Client: Which surface of the target, a STAS domain-containing protein from a Deltaproteobacteria bacterium, does this antibody Fv cover?

The target sequence: MAANFRISTRKDADGIHLRLQGDFDGSSAYELLNVLKSRCRGISRVFIHTGRLRSVHPFGLGVFGSNLDFLKNRAVRVVYCGRHAAEISPGVRP

The starting heavy and light chains: VH: DVQLVESGGGLVQPGGSRKLSCSASGFTFSDDYMHWVRQAPEKGLEWVAYILPDSSYKYYADTVKGRFTISRDDPKNTLFLQMTSLRSEDTAMYYCVRESEGYDGEFFDFWGQGTTLTVSS VL: DIVMTQATSSVPVTPGESVSISCRSSKSLEDLLGEESLYWFLQRPGQSPQLLIYRASNRASGVPDRFSGSGSGTAFTLTISRLEAEDVGVYYCMQGADFPYTFGAGTKLELK

The predicted pose of the binder on its target:
Amino acid sequence: MAANFRISTRKDADGIHLRLQGDFDGSSAYELLNVLKSRCRGISRVFIHTGRLRSVHPFGLGVFGSNLDFLKNRAVRVVYCGRHAAEISPGVRP
Amino acid sequence: DVQLVESGGGLVQPGGSRKLSCSASGFTFSDDYMHWVRQAPEKGLEWVAYILPDSSYKYYADTVKGRFTISRDDPKNTLFLQMTSLRSEDTAMYYCVRESEGYDGEFFDFWGQGTTLTVSS
Amino acid sequence: DIVMTQATSSVPVTPGESVSISCRSSKSLEDLLGEESLYWFLQRPGQSPQLLIYRASNRASGVPDRFSGSGSGTAFTLTISRLEAEDVGVYYCMQGADFPYTFGAGTKLELK
Repeated sequence: MAANFRISTRKDADGIHLRLQGDFDGSSAYELLNVLKSRCRGISRVFIHTGRLRSVHPFGLGVFGSNLDFLKNRAVRVVYCGRHAAEISPGVRP
Repeated sequence: DVQLVESGGGLVQPGGSRKLSCSASGFTFSDDYMHWVRQAPEKGLEWVAYILPDSSYKYYADTVKGRFTISRDDPKNTLFLQMTSLRSEDTAMYYCVRESEGYDGEFFDFWGQGTTLTVSS
Repeated sequence: DIVMTQATSSVPVTPGESVSISCRSSKSLEDLLGEESLYWFLQRPGQSPQLLIYRASNRASGVPDRFSGSGSGTAFTLTISRLEAEDVGVYYCMQGADFPYTFGAGTKLELK
């Protein structure tokens, strides 16, 4: 687990906002996945804010992108925001 | 040192328009969430809007939604609030506020000195 | 919107005494991950607000240790021990748990 990785939350009328800070590695990716799985049930929209990430590691991207199948059966839209959004967003690379 | 300096206030007639500016220095402005907060004698402190670093997301208080637009010019370290259809209840001191990225999430850790908007005929 | 209530609008104070300021919220300020999204600000006369306490109990950088915050859920307290004359002004609580962020009406400390 990355010692400096942190997730904070906010909510508004549009949904739940998860703000990522620190280093996004494999343990960070699992932490984010656990929040999405267990704490975002019944939520129609989740925003993942990447602007406070210091670094994004390839293993973290692999772990995150490979473990999103649980979303297929949920009526949830995950929106990626900030300067690392393209890197972290699965299947949306220009 | 961190500085936030607001400008562009003054007297405006109801229904008018005004653009506030906030000049930032002493930190990496392009990395930070930025907010506008206003203070009126009878209404106290009221959060107005925020904007993400790349302008990828903006959110507004219901009291200003549809009339105010928050924006930023990151190369120039400047935050803006474009206001239209102004009403007397928009009269307030407007503060530019930084949302901290400190290790502990200190949040609204720096406030500018404010600029006064008066909406009156 | 989460309503933030500071029941006391003004407290006359004397330097050296201890004082506590209460803040209540209409909903729990514990966020999805268990953090208390409650903040305290001081606005001295003629100045903009200044962060004192973040996440209910943490002092911001440069804030003297005579300031302490406590509480959880819907009830929070700011305590100032051995008050100094420079501590006069208006104290605001704010919640950052849910948009829109909302502030209490303020509690003014003023010298007797």

Consultant: It covers a face of strands rich in arginine, with adjoining loops and a little helix. All structures and outcomes here are computed predictions, not measurements. Numbering runs sequentially along each chain, without an antibody scheme. Binder residues are marked heavy or light, and the rest are the target's. Each candidate is made from the running best, and only improvements carry forward.

Client: What does light D98T in CDR-L3 do?

Consultant: It is predicted to be tolerated, so the start remains the running best. The aspartate rests against target Lys11, whereas threonine only grazes it, and light Ala97 gains a backbone hydrogen bond to that lysine. The negative charge appears dispensable.

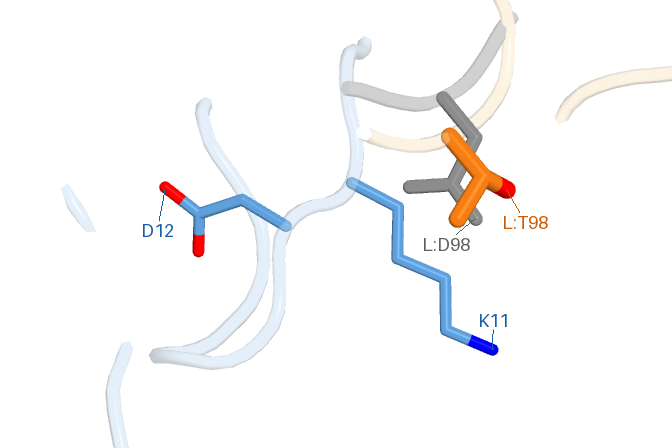
Light D98T is shown with target Lys11 and Asp12, the old side chain in gray, the new in orange and target residues in blue. Only one of the repeated predictions is pictured each time, with dashes for its possible hydrogen bonds; the text counts only contacts that most of the models share.

Client: And heavy D31Y in CDR-H1?

Consultant: Expected affinity stays about level. The salt bridge to target Arg83 becomes a packing contact, plausibly a fair exchange, since aromatic rings sit well against arginine. Elsewhere, light Glu35 pairs with target Arg6, while heavy Glu101 stops packing against target Arg52.

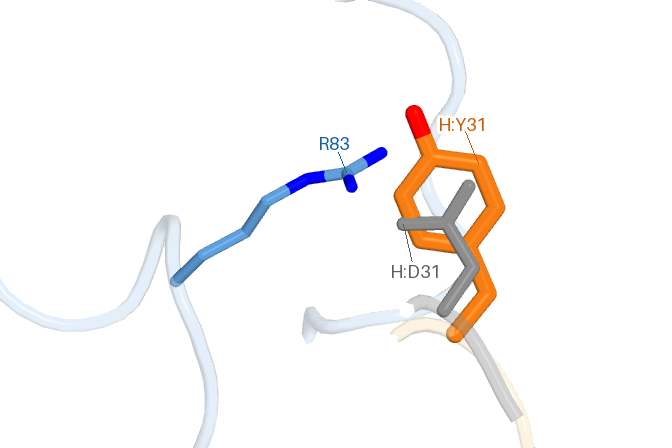
Heavy D31Y is shown with target Arg83.

Client: How does light L32Y in CDR-L1 fare?

Consultant: This substitution is predicted to be damaging. Leucine lies against target Thr9 and Arg39, with a backbone hydrogen bond to the latter. The tyrosine candidate cannot be placed reliably on the target, so a poor fit for the larger ring is only a guess.

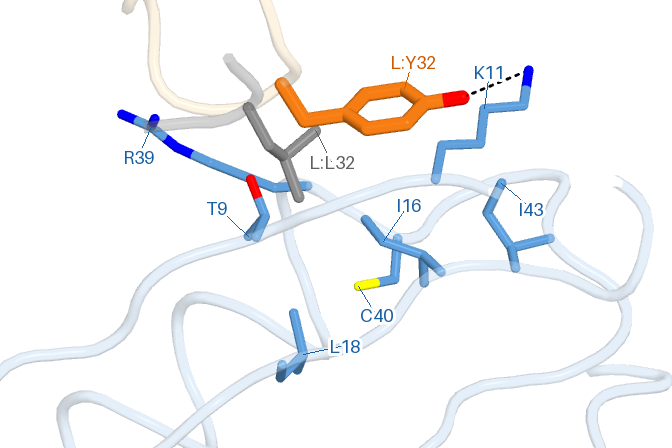
Light L32Y is shown with target residues including Thr9, Lys11 and Arg39.

Client: What about heavy D54E in CDR-H2 together with light Y101L in CDR-L3?

Consultant: The pair is expected to enhance affinity greatly and becomes the running best. The longer acid brushes target Arg83 as well as Gly82, while the leucine gives up tyrosine's faint contact with Arg10. Around them, heavy Tyr57 gains packing against target His49, light Phe99 meets Arg10, and light Ala97 bonds to the backbone of Lys11, though heavy Tyr33 loses its hydrogen bond to His49. The interface may settle better overall, but neither substitution can be credited alone.

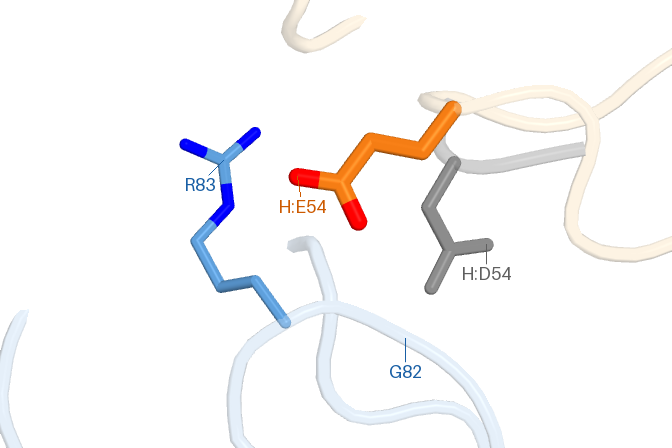
Heavy D54E is shown with target Gly82 and Arg83.

Client: What happens with heavy Y33L in CDR-H1?

Consultant: It is predicted to be tolerated, without gain. The ring touches target Arg10 and Arg19, and the smaller leucine keeps only Arg19. New salt bridges, from heavy Glu54 to target Arg83 and heavy Glu101 to Arg10, may offset packing lost along the target strand from Ser8 to Arg10.

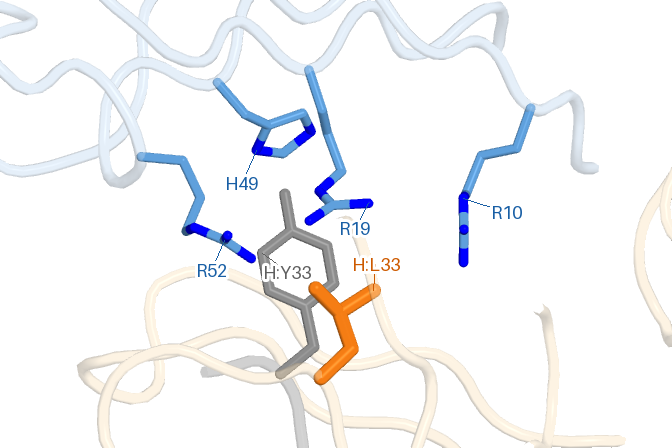
Heavy Y33L is shown with target Arg10, Arg19, His49 and Arg52.

Client: And heavy Y57R in CDR-H2 with heavy S100D in CDR-H3?

Consultant: Together they are expected to reduce affinity. The tyrosine hydrogen-bonds to target Asp12 and Asp14 and lies against His17, Phe47 and His49. Arginine pairs with Asp14 and keeps Phe47, but loses the rest and brings its charge close to target Arg45. The aspartate, meanwhile, trades serine's backbone hydrogen bond to target Arg52 for a glancing contact with Arg19. Either change could be responsible.

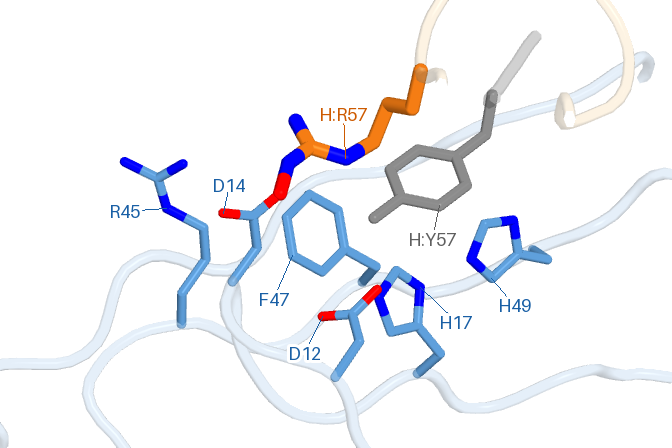
Heavy Y57R is shown with target Asp12, Asp14, His17, Arg45, Phe47 and His49.

Client: What is the prediction for heavy L52R in CDR-H2?

Consultant: It is predicted to be severely damaging. Leucine sits against target His49, and the arginine candidate has no dependable modelled placement. Possibly a positive charge is unwelcome at a packing site on so basic a face.

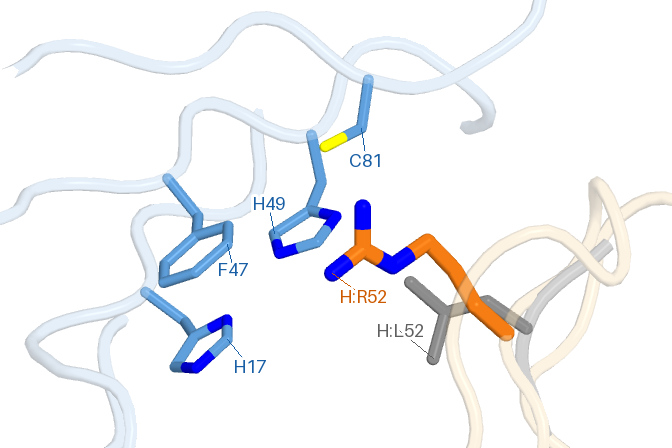
Heavy L52R, laid onto the earlier design's pose, is shown with target His17, Phe47, His49 and Cys81.

Client: How about light F99L in CDR-L3?

Consultant: This is predicted to be advantageous and joins the running best. Like phenylalanine, leucine touches target Arg10 and Asp12 and bonds backbone to backbone with Lys11. The differences lie elsewhere: heavy Tyr33 now packs against target Arg52, and heavy Glu54 rests on Arg83 and hydrogen-bonds to its backbone, while heavy Tyr103 loses a backbone bond to Arg6. The smaller side chain may let the heavy chain seat better.

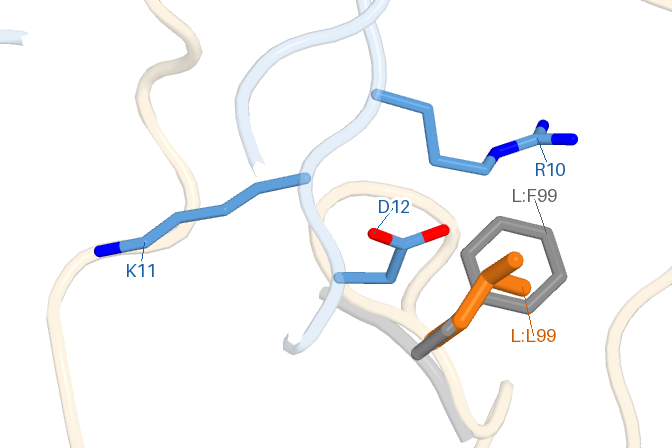
Light F99L is shown with target Arg10, Lys11 and Asp12.

Client: What comes of light L33A in CDR-L1 with light G96L in CDR-L3?

Consultant: This candidate is expected to reduce affinity. Light Leu33 covers target Ile7, Ser8, Thr9 and Val35, whereas alanine merely skims Arg6. Light position 96 keeps its backbone hydrogen bond to Arg10, but heavy Glu54 loses contacts with Arg83. Uncovering a partly hydrophobic patch is a likely cost, although the two substitutions are not separated.

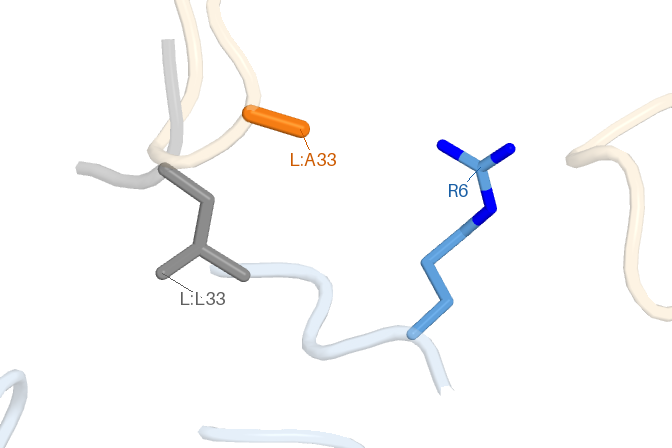
Light L33A is shown with target Arg6, the old binder laid onto the new pose.

Client: And heavy G105E in CDR-H3?

Consultant: It is predicted to be damaging. Glycine hardly reaches target Arg6, and glutamate forms a salt bridge with it. However, light Asp31, light Leu33 and light Leu101 lose packing against target Thr9, Ser8 and Arg10, respectively. The charge pair may not repay that disturbance, or the loop may need glycine's flexibility.

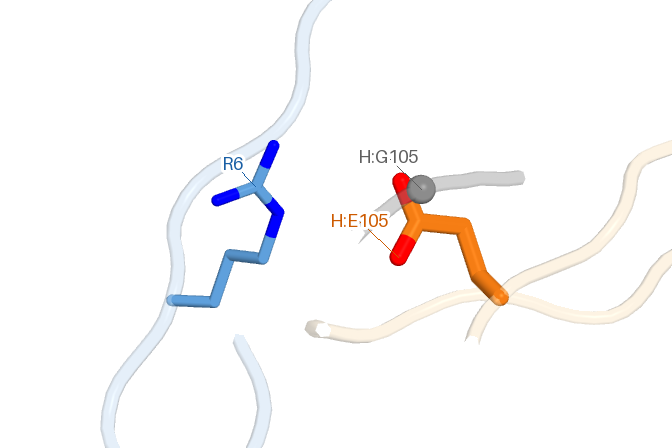
Heavy G105E is shown with target Arg6, the old binder laid onto the new pose.

Client: What does heavy Y103T do in the same loop?

Consultant: Predicted affinity is essentially unchanged. In the running best, the tyrosine only brushes target Asn4 and Arg6, and threonine touches Gln21 just as faintly. The ring seems to contribute little.

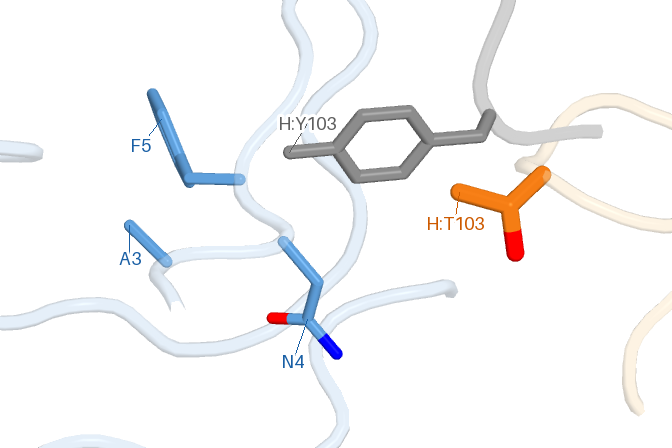
Heavy Y103T is shown with target Ala3, Asn4 and Phe5.

Client: How does heavy E99D, also in CDR-H3, turn out?

Consultant: It is expected to reduce affinity. Glutamate forms salt bridges with both target Arg10 and Arg19. Aspartate holds Arg19, adding a backbone hydrogen bond, but lets go of Arg10, and heavy Glu54 loses its bridge to Arg83. With the charge unchanged, the extra methylene probably matters for reaching both arginines.

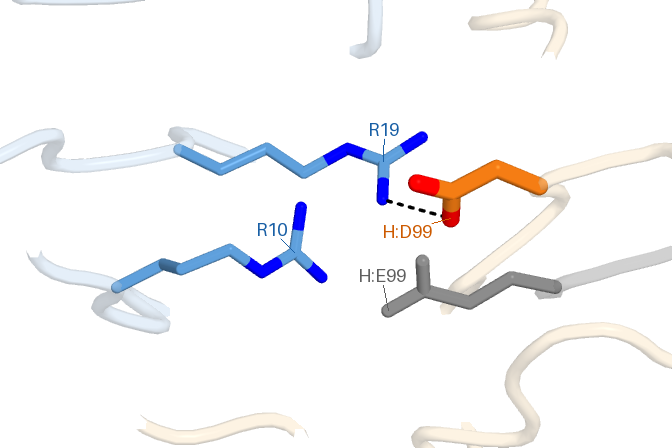
Heavy E99D is shown with target Arg10 and Arg19.

Client: What about light L32Y on the present running best?

Consultant: Here too it is predicted to be damaging. The tyrosine leaves leucine's place against target Thr9 and Arg39 to lie on Ile7 and Val35 and hydrogen-bond to Glu31. Across the interface, heavy Tyr33 loses contact with target Arg52 and heavy Glu54 loosens from Arg83. Accommodating the ring may shift the whole binder.

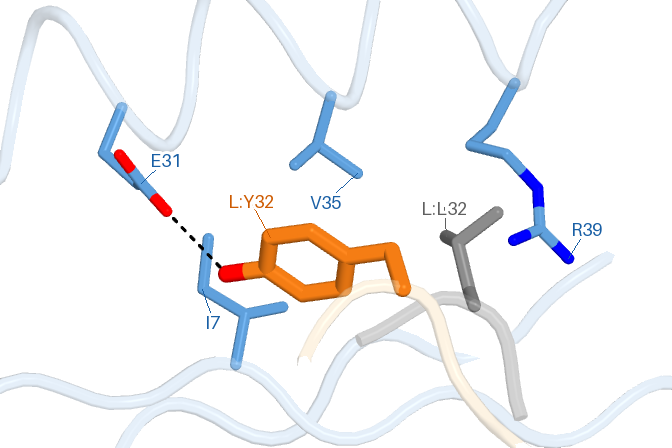
Light L32Y is shown with target Ile7, Glu31, Val35 and Arg39, the old binder laid onto the new pose.

Client: And heavy D104Y in CDR-H3?

Consultant: This is predicted to be tolerated. The aspartate has no lasting target contact, and tyrosine only grazes Arg6, so the position seems peripheral. The light chain gains a backbone hydrogen bond to target Arg39 while shedding some packing at Ser8 and Thr9.

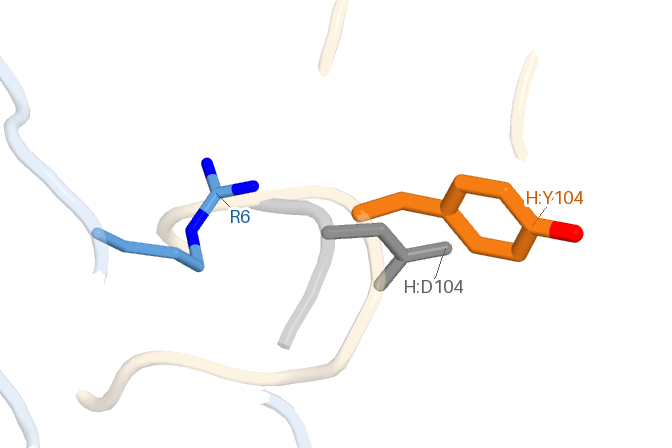
Heavy D104Y is shown with target Arg6.

Client: What follows from heavy Y103D?

Consultant: Little change in affinity is expected. Faint contacts with target Asn4 and Arg6 become faint contacts with Arg6 and Gln21, and the acid forms no salt bridge. Light Leu32 picks up its backbone bond to Arg39.

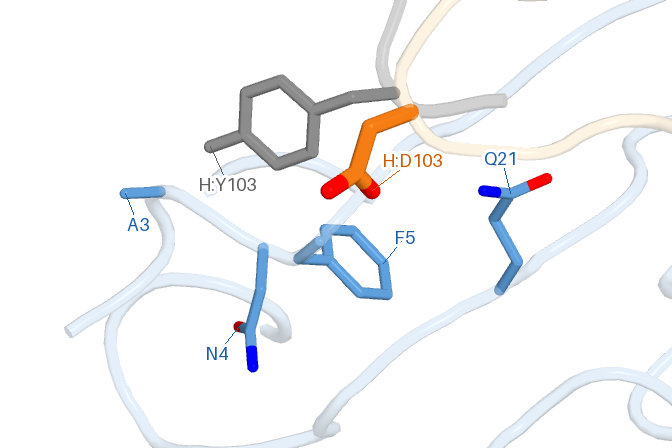
Heavy Y103D is shown with target Ala3, Asn4, Phe5 and Gln21.

Client: And heavy Y103E?

Consultant: It is likewise predicted to be tolerated. Glutamate packs against target Asn4, which tyrosine only brushes, and the same bond to Arg39 appears. With aromatic, small polar and acidic residues faring alike, this position looks permissive.

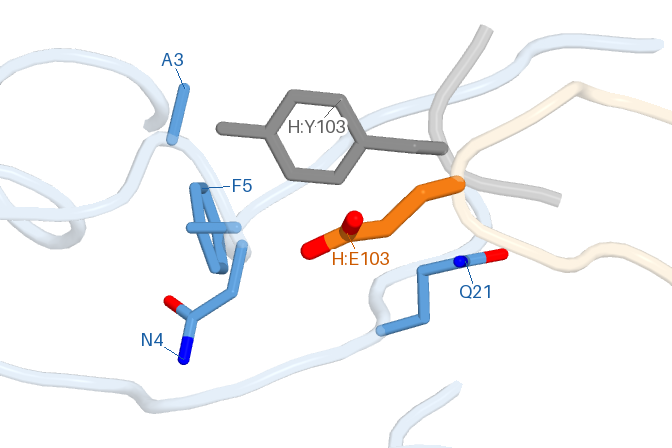
Heavy Y103E is shown with target Ala3, Asn4, Phe5 and Gln21.

Client: How does light D98N in CDR-L3 compare?

Consultant: The prediction is neutral, leaving the running best in place. Aspartate's packing against target Lys11 gives way to slight contact with Arg10 and Lys11, and light Leu32 again bonds to Arg39. As with threonine, removing the charge seems to cost little.

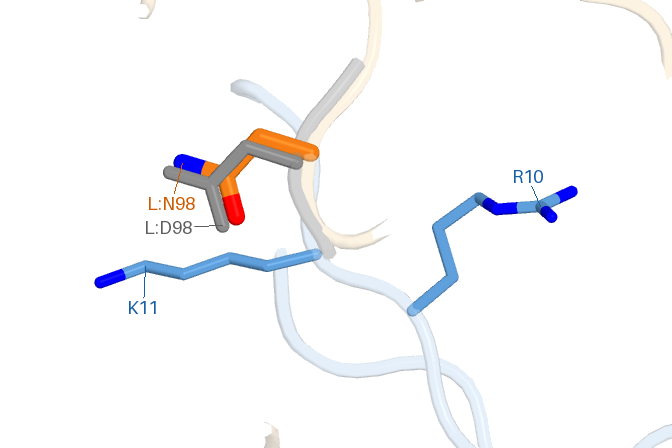
Light D98N is shown with target Arg10 and Lys11.

Client: What about heavy L52Y in CDR-H2?

Consultant: It is expected to enhance affinity and becomes the running best. Tyrosine keeps leucine's contact with target His49 and extends to Arg19. Heavy Tyr50 also gains packing against Arg10, while light Leu33 loses Ser8. A neutral ring can lie against both histidine and arginine, which may explain why it suits a position where a positive side chain fares badly.

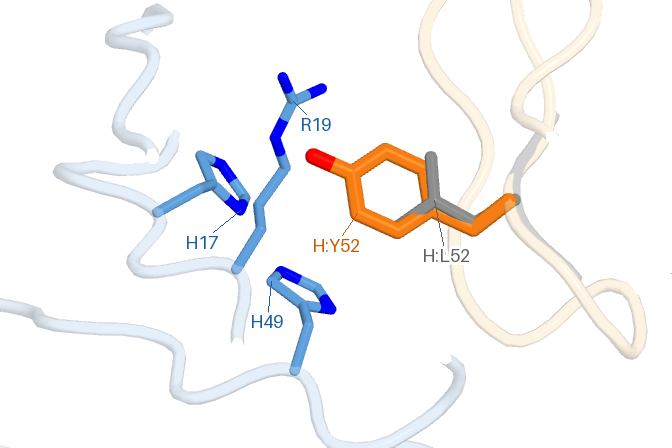
Heavy L52Y is shown with target His17, Arg19 and His49.

Client: Which design is best overall?

Consultant: That candidate, carrying heavy L52Y, heavy D54E, light F99L and light Y101L. Together they are predicted to be highly advantageous over the start, and the interface is modelled with confidence.

Its sequences: VH: DVQLVESGGGLVQPGGSRKLSCSASGFTFSDDYMHWVRQAPEKGLEWVAYIYPESSYKYYADTVKGRFTISRDDPKNTLFLQMTSLRSEDTAMYYCVRESEGYDGEFFDFWGQGTTLTVSS VL: DIVMTQATSSVPVTPGESVSISCRSSKSLEDLLGEESLYWFLQRPGQSPQLLIYRASNRASGVPDRFSGSGSGTAFTLTISRLEAEDVGVYYCMQGADLPLTFGAGTKLELK

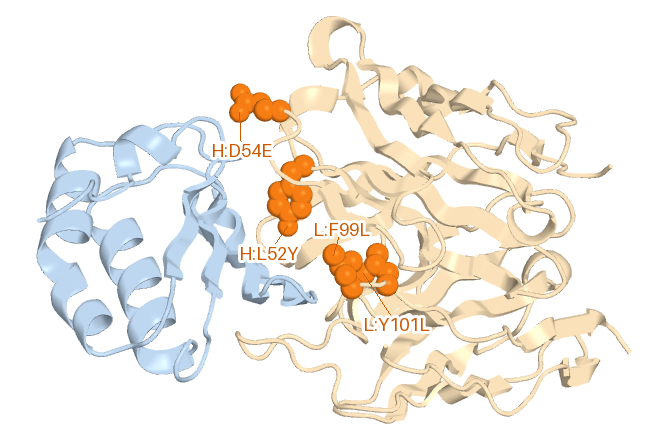
The whole final complex is shown with the target in pale blue, the binder in pale orange and side chains that differ from the start as orange spheres.

Client: So what does this target want from a binder?

Consultant: The predictions favor acids that reach its arginines: heavy Glu99 for target Arg10 and Arg19, heavy Glu54 for Arg83, and heavy Asp32 and heavy Glu101 for Arg52. They favor tyrosines at heavy 52 and 57, covering target Arg19, His17 and His49. On the light chain they favor leucines at 32, 33 and 99, along the target stretch from Ile7 to Asp12 and the neighboring helix, with CDR-L3 backbone hydrogen bonds to Arg10 and Lys11. Heavy 31, 33, 103 and 104 and light 98 accept the substitutions tried.

They disfavor arginine at heavy 52, a shorter acid at heavy 99, tyrosine at light 32, and glutamate at heavy 105 despite its new salt bridge. Arginine at heavy 57 and alanine at light 33 also look worth avoiding, though each is seen only alongside another substitution.